# Tuning a minibinder against a Knr4/Smi1-like protein

The target is a Knr4/Smi1-like domain-containing protein from Ajellomycetaceae: MPYADPMEAGPSNSDSNSTFSPNKEAIKADIEALRSAFASRCVDPPLGWPAIHAFESRYGIILPEPYRTFVAEVASGCRDGPPEYGLNTLSNCCNRDDPDMARLALPFPLTKKWLWEDSPEPPEGFPSSAIGQDGEADIFGRGCLDLGTEGCGMDWYLIITGQQRGQIWLLTGEGAVPFGELFESMKVQPGFAGWALHWAAGKELMGSDEEYSM

The starting binder has 93 residues: MKLYDRIKRLLEKSENALQKQIALFIAYEYMRRKYPGNRYLDEAHEVIKKLAEIVSYRYPGSPEERERDFEENMEKLRKVVEKIEKLGAEEAE

The predicted pose of the binder on its target:
Amino acid sequence: MPYADPMEAGPSNSDSNSTFSPNKEAIKADIEALRSAFASRCVDPPLGWPAIHAFESRYGIILPEPYRTFVAEVASGCRDGPPEYGLNTLSNCCNRDDPDMARLALPFPLTKKWLWEDSPEPPEGFPSSAIGQDGEADIFGRGCLDLGTEGCGMDWYLIITGQQRGQIWLLTGEGAVPFGELFESMKVQPGFAGWALHWAAGKELMGSDEEYSM
Amino acid sequence: MKLYDRIKRLLEKSENALQKQIALFIAYEYMRRKYPGNRYLDEAHEVIKKLAEIVSYRYPGSPEERERDFEENMEKLRKVVEKIEKLGAEEAE
């Protein structure tokens, strides 16, 4: 059995008082909503569970829910989005600085939003192995999958490994920001379901409709 | 309000480089969706990409060069956006 996110973890979570029924019902509700939202879209066929288990075994990771069940049972990608230029299939989710996905199991290096403009040095605790020979912090190189682009170097990533597991982040040359934290006025459901359903409702992923309405 | 004025308003509301780049991207995608196939869209995209470079924290120019380059490219944007709107109005007739 592949390793699960904290909500699906086995005996190591025995002291949590969490109930698997509420977590399973929340994932089920998210999948039902995602199924409905994508029913009228141009999707790629779902991969099925054997393909998901093979992917997870190969890279030593467990995909976060509800993305995991979504790609196994609903759709592996979608040319309509999200984001603007389409939802990448799982086979096309390699990040730009780890094209072989060799570092998916290493933790994503950021714990909060970070902009070069605010702090020209890497945050405290940023792993030295993620700093390139030129001194550049490589935030694309570990623990995340590229879900697709808004264009112009603004890409949405699903965090696979680390404290931010399951979150969706916008990664750019200016820095990195979790979905919903681009503007203080955004109220969003975090994670893949919140992000995809926000898009499906016609709402702007990169800004509040209030502030960036055209 | 003219489309250019709406774009300029979005940029003026932006508080940091990333928000300015987002405003520019949103403006381009609005034009691409509203005026599909318009022959000036590629030129608008190139000007918007240049503006995104200029507003970046990492733009290599001095503050004075940034301001000059920004104003020059905002004028280019105004011109190309007006062409996009004019052609779109003619095609709607």

The binder's second helix lies across a hydrophobic patch formed by target Met154, Leu182, Phe183, Met206 and Tyr212. Acidic target residues, including Glu84 and Glu174, surround it.

All structures and outcomes here are computed, and none has been tested experimentally. Each mutant is compared with its parent, the best design so far. Edits always change the binder.

## 1. Phe25→Tyr/Arg33→Tyr/Ser56→Ile

Binder Phe25 rests on target Met154, Arg33 forms a salt bridge with target Glu84, and Ser56 hydrogen-bonds to target Glu174. Do these edits strengthen or weaken the complex?

Prediction: They weaken it.

Tyr25 adds contact with target Met206, but the salt bridge and hydrogen bond disappear, as does binder Gln21's bond to target Glu174. These polar losses probably outweigh the added packing.

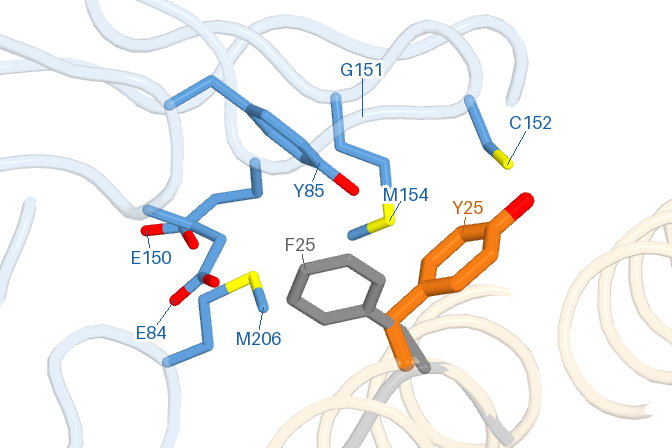
Phe25→Tyr, old side chain gray and new orange, with target residues including Met154 and Met206 in blue. Throughout, dashed lines are the polar contacts of just the one model drawn; the text counts only contacts that most of the models share.

## 2. Ile26→Tyr/Arg32→Asn/Arg58→Leu

Binder Ile26 touches target Glu204 and Tyr212, Arg32 pairs with target Glu84, and loop residue Arg58 meets target Trp116 and Glu136. Would ordering this mutant give me a better binder?

Prediction: Yes, a better binder. It becomes the parent.

Tyr26 reaches target Met214 and hydrogen-bonds to the backbone of target Tyr212, which may compensate for losing both arginines' salt bridges.

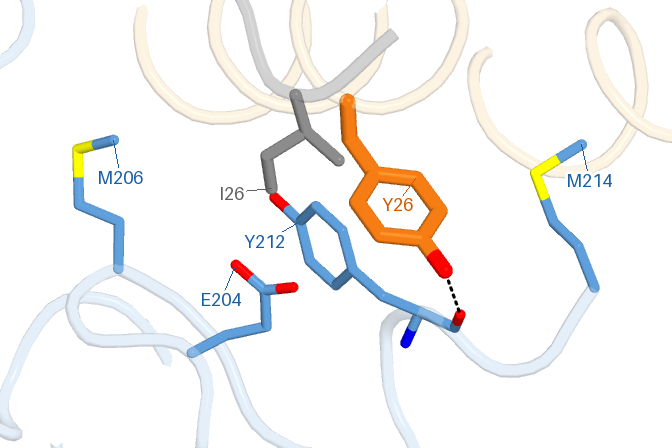
Ile26→Tyr beside target Glu204, Met206, Tyr212 and Met214.

## 3. Leu3→Ile/Ala23→Ile/Tyr57→Lys

Binder Leu3 and Ala23 graze target Met214 and Tyr212 respectively, while loop residue Tyr57 lies against target Trp116 and Glu117. What is the effect on binding?

Prediction: Strongly negative.

The binder shifts, neither isoleucine keeps a contact, and Lys57 loses target Trp116 and a backbone bond to target Glu174. Lost aromatic packing or extra bulk at position 23 could be responsible.

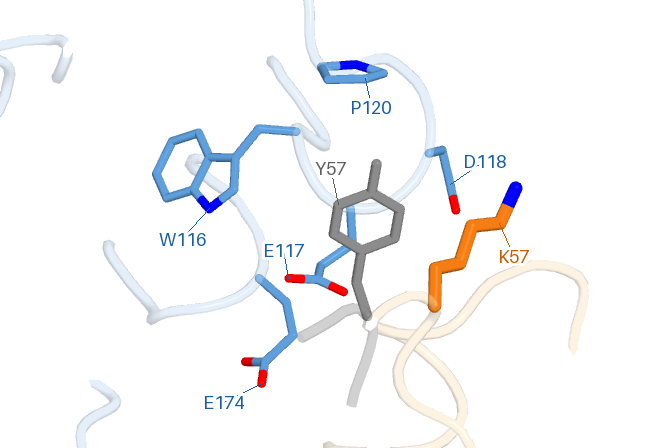
Tyr57→Lys near target Trp116, Glu117 and Glu174.

## 4. Asn16→Ser/Gln19→Asp/Tyr57→Phe

Binder Asn16 touches target Leu115, and Tyr57 target Trp116 and Glu117. Binder Gln19 sits against target Leu182 and Phe183, hydrogen-bonding to the leucine's backbone. Briefly, what do these edits do to binding?

Prediction: They impair it greatly.

Phe57 keeps the tyrosine's contacts, but Ser16 and Asp19 lose their partners. Aspartate cannot donate a hydrogen bond as glutamine does, a plausible part of the cost.

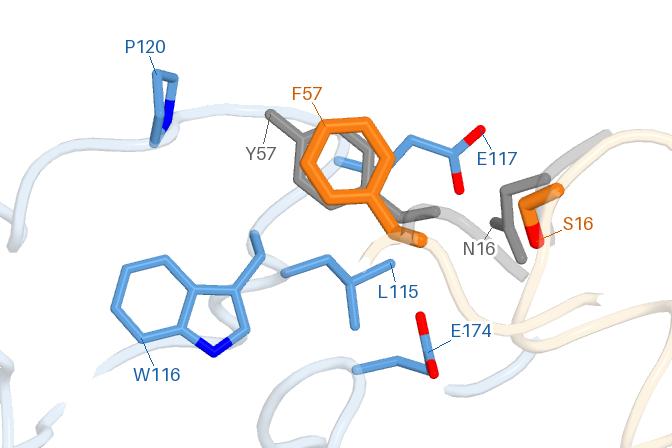
Tyr57→Phe and Asn16→Ser near target Leu115, Trp116 and Glu117.

## 5. Ile22→Ala/Tyr26→Ile/Asn32→Arg

On the second helix, binder Ile22 contacts target Met154, Leu182, Met206 and Tyr212. Binder Tyr26 bonds to target Tyr212, and Asn32 has no stable partner. Could these edits give a tighter hold?

Prediction: Yes, a tighter hold. This mutant becomes the parent.

Ala22 meets target Phe183 and Met206, Ile26 also touches that methionine, and Arg32 regains target Glu84. Positions 26 and 32 return to their starting residues. Alanine may let the helix seat better, though its contribution is not isolated.

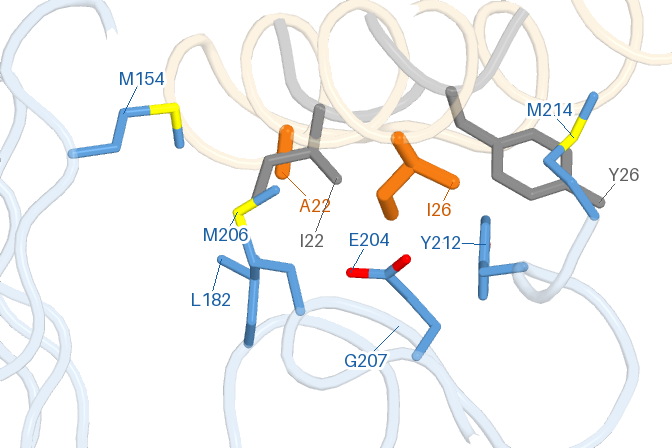
Ile22→Ala and Tyr26→Ile among target Met154, Leu182, Met206 and Tyr212.

## 6. Gln19→Ile/His45→Leu/Lys49→Leu

Binder Gln19 bonds to target Leu182. On the binder's third helix, Lys49 rests against target Cys152, which binder His45 only brushes. Do these edits strengthen or weaken the complex?

Prediction: They weaken it severely.

No reliable bound arrangement emerges, so new contacts cannot be read. Losing the glutamine's amide is one possible cause.

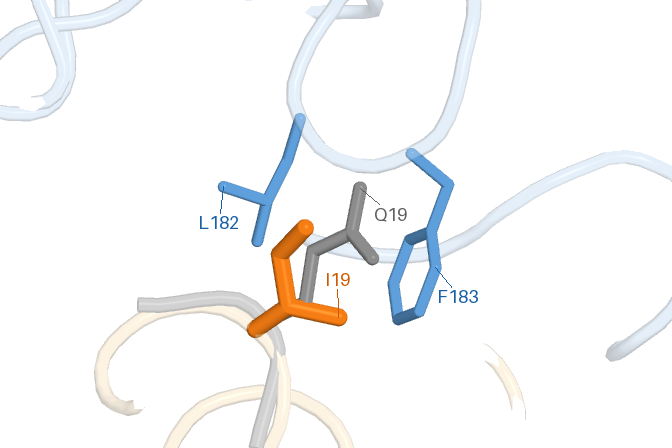
Gln19→Ile beside target Leu182 and Phe183.

## 7. Lys13→Gln/Gln19→Phe/Leu58→Glu

Binder Lys13, on the first helix, touches target Tyr212. Binder Gln19 bonds to target Leu182, and Leu58 makes no lasting contact. Would ordering this mutant give me a better binder?

Prediction: No, a much worse binder.

Its placement on the target is uncertain. Phenylalanine's side chain cannot hydrogen-bond as glutamine's does, which again suggests position 19, although the other edits may contribute.

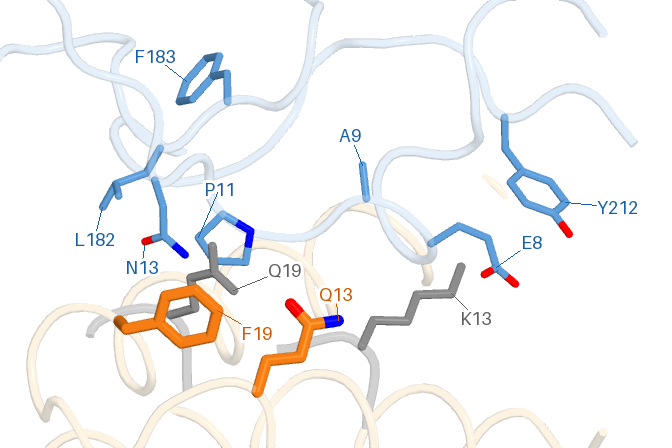
Gln19→Phe and Lys13→Gln with target Leu182, Phe183 and Tyr212.

## 8. Ala22→Phe/Phe25→Met/Ser56→Tyr

Binder Ala22 touches target Phe183 and Met206, Phe25 covers target Cys152 and Met154, and Ser56 bonds to target Glu174. What is the effect on binding?

Prediction: Strongly negative.

Phe22 adds target Gly207 and Tyr212, Met25 trades target Cys152 for Glu150, and Tyr56 touches target Glu174 without the hydrogen bond. More contact need not mean better fit: the ring at position 22 may crowd the helix.

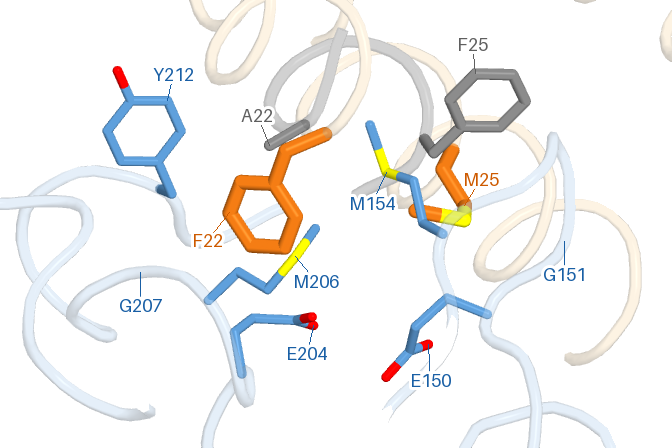
Ala22→Phe and Phe25→Met near target Glu150, Met154, Met206 and Tyr212.

## 9. Lys13→Met/Asn16→Tyr/Arg32→Phe

Binder Lys13 touches target Tyr212, Asn16 target Leu115, and Arg32 target Glu84 and Tyr85. Could these edits give a tighter hold?

Prediction: No, a far looser hold.

The binder cannot be placed with confidence. Removing two positive charges beside an acidic surface may hurt, as may enlarging loop position 16.

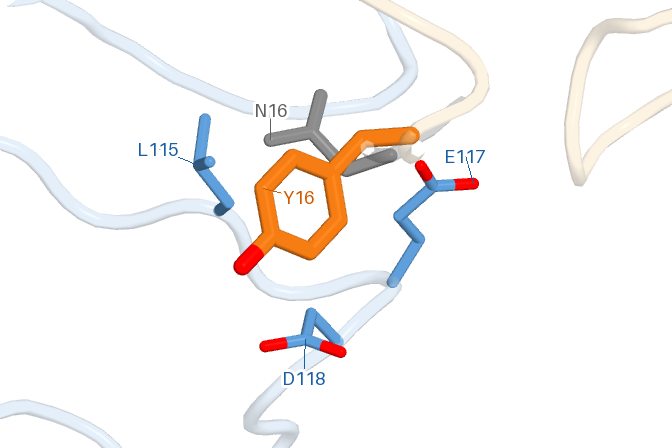
Asn16→Tyr near target Leu115, Glu117 and Asp118.

## 10. Lys13→Val/Gln21→Asn/Tyr57→Val

Binder Lys13 meets target Tyr212, Gln21 hydrogen-bonds to target Glu174, and Tyr57 lies on target Trp116 and Glu117. Do these edits strengthen or weaken the complex?

Prediction: They weaken it greatly.

Val57 keeps the same partners, but Val13 only skims the target and Asn21 loses the hydrogen bond. The shorter side chains probably lack the necessary reach.

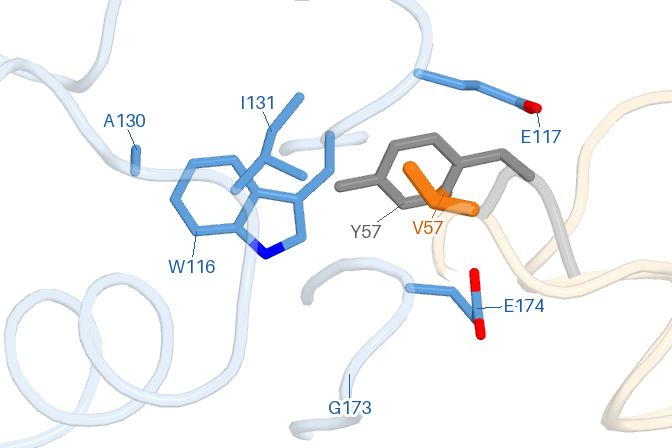
Tyr57→Val beside target Trp116, Glu117 and Glu174.

## 11. Asn16→Tyr

Binder Asn16, in the loop before the second helix, touches target Leu115. Would ordering this edit alone give me a better binder?

Prediction: No, a much worse binder.

Tyr16 keeps that contact and hydrogen-bonds to target Asp118. However, binder Leu18 loses target Leu115, and binder Arg32 loses target Tyr85. The large ring seems to gain its bond by disturbing packing elsewhere.

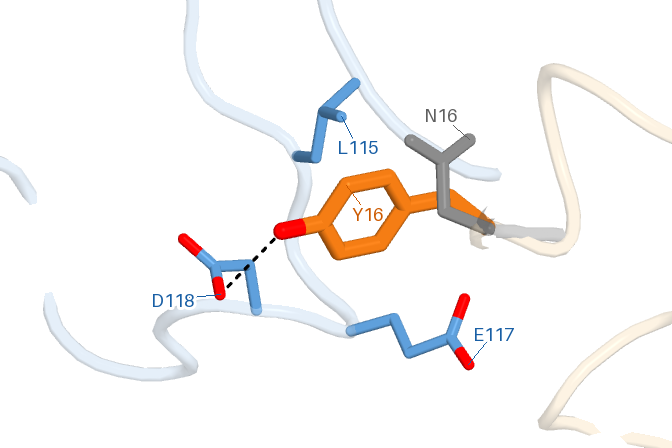
Asn16→Tyr with target Leu115, Glu117 and Asp118.

## 12. Ala22→Val

Binder Ala22 faces target Phe183 and Met206. What is this edit's effect on binding?

Prediction: Negative.

Val22 touches target Met154, Leu182 and Met206. Binder Asn16 and Leu18 lose target Leu115, and binder Ile26 loses target Met206. Even modest branching appears to alter how the helix sits, consistent with the isoleucine and phenylalanine variants.

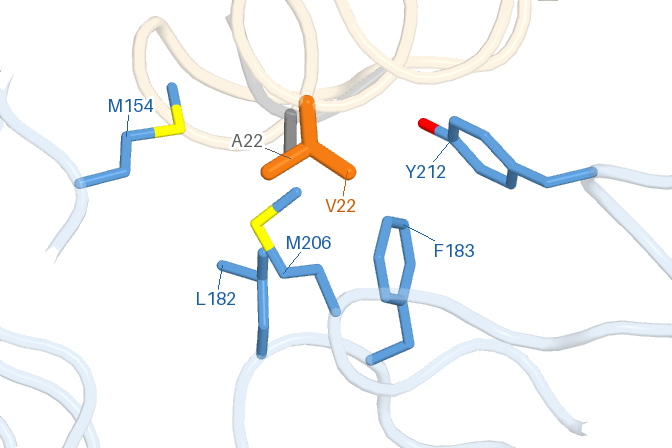
Ala22→Val among target Met154, Leu182, Phe183 and Met206.

## 13. Tyr28→Phe

Binder Tyr28, on the second helix, lightly brushes target Tyr85. Briefly, what does this edit do to binding?

Prediction: Essentially nothing. The parent stays.

Phe28 makes the same glancing contact, suggesting that the hydroxyl contributes little.

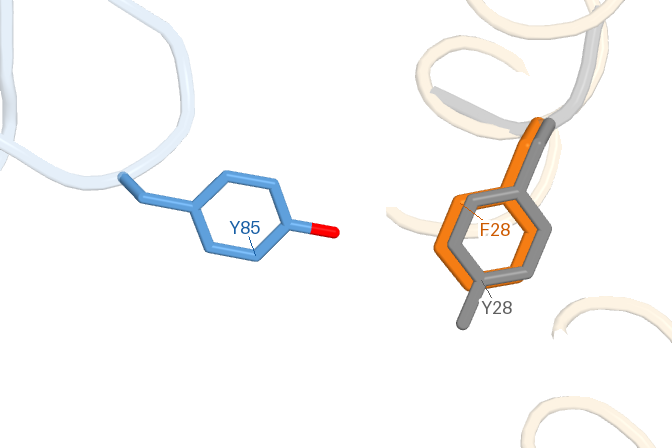
Tyr28→Phe beside target Tyr85.

## 14. Glu29→His

Binder Glu29, on the second helix, touches target Glu84 and lies near target Glu150 and Glu204. Could this edit give a tighter hold?

Prediction: Yes, a tighter hold. This mutant becomes the parent.

His29 nestles against target Glu84, Tyr85 and Glu150, hydrogen-bonding to the last one's backbone. Binder Leu18 also gains target Met154. Histidine likely relieves charge repulsion while supplying a ring and a hydrogen-bond donor.

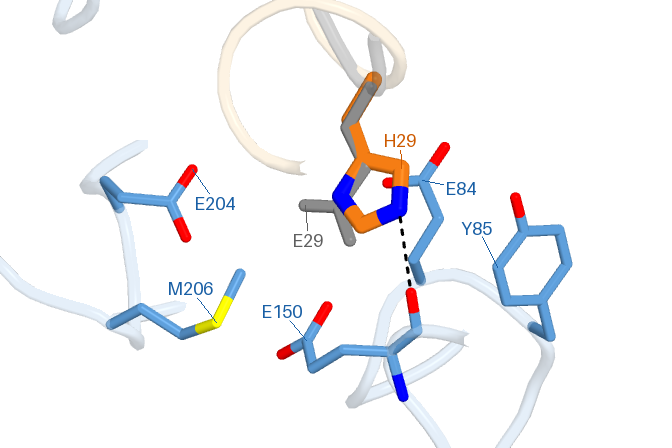
Glu29→His among target Glu84, Tyr85, Glu150 and Glu204.

## 15. Ile7→Leu/Gln19→Tyr/Tyr28→Trp

Binder Ile7 bonds through its backbone to target Tyr212, Gln19 bonds to target Leu182, and Tyr28 grazes target Tyr85. Could these edits tighten the hold?

Prediction: No, a far looser hold.

Tyr19 swaps its bond to target Leu182 for one to target Lys113 and contacts target Leu115, which binder Asn16 and Leu18 lose. Binder Leu7 touches target Tyr212 without the bond, and Trp28 skims target Glu84. The new tyrosine may displace its neighbours.

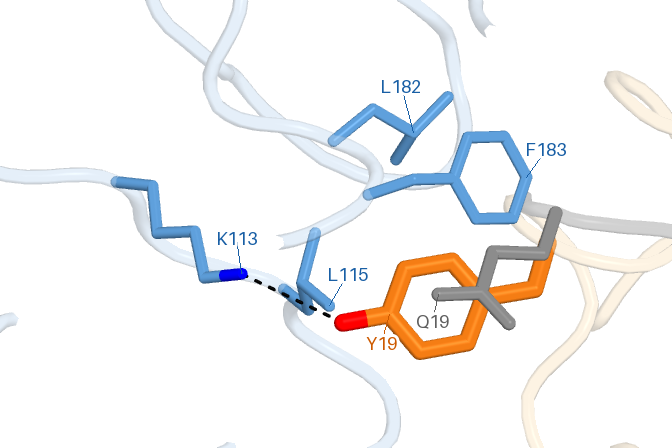
Gln19→Tyr near target Lys113, Leu115, Leu182 and Phe183.

## What this target wants

The best design is mutant 14, predicted to bind far better than the start. It carries Ile22→Ala/Glu29→His/Arg58→Leu: MKLYDRIKRLLEKSENALQKQAALFIAYHYMRRKYPGNRYLDEAHEVIKKLAEIVSYLYPGSPEERERDFEENMEKLRKVVEKIEKLGAEEAE

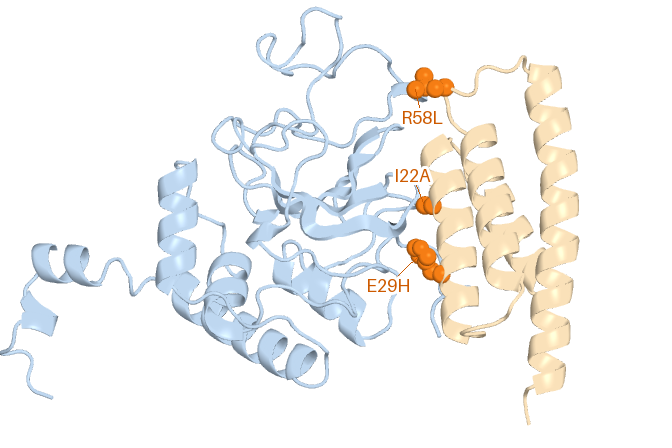
The final complex, target pale blue and binder pale orange, with side chains changed from the start as orange spheres.

The predictions favor a second helix that lays binder Leu18, Phe25 and Ile26 on the hydrophobic patch, with a small alanine at 22. Facing the acidic rim, they prefer histidine to glutamate at 29, while binder Arg32 and Arg33 pair with target Glu84.

They also favor keeping binder Gln19 for the backbone of target Leu182, binder Gln21 and Ser56 for target Glu174, and binder Tyr57 for target Trp116, although that evidence comes from combined edits. They disfavor tyrosine at 16, bulk at 22, negative charge at 29, and giving up well-placed hydrogen bonds for extra packing.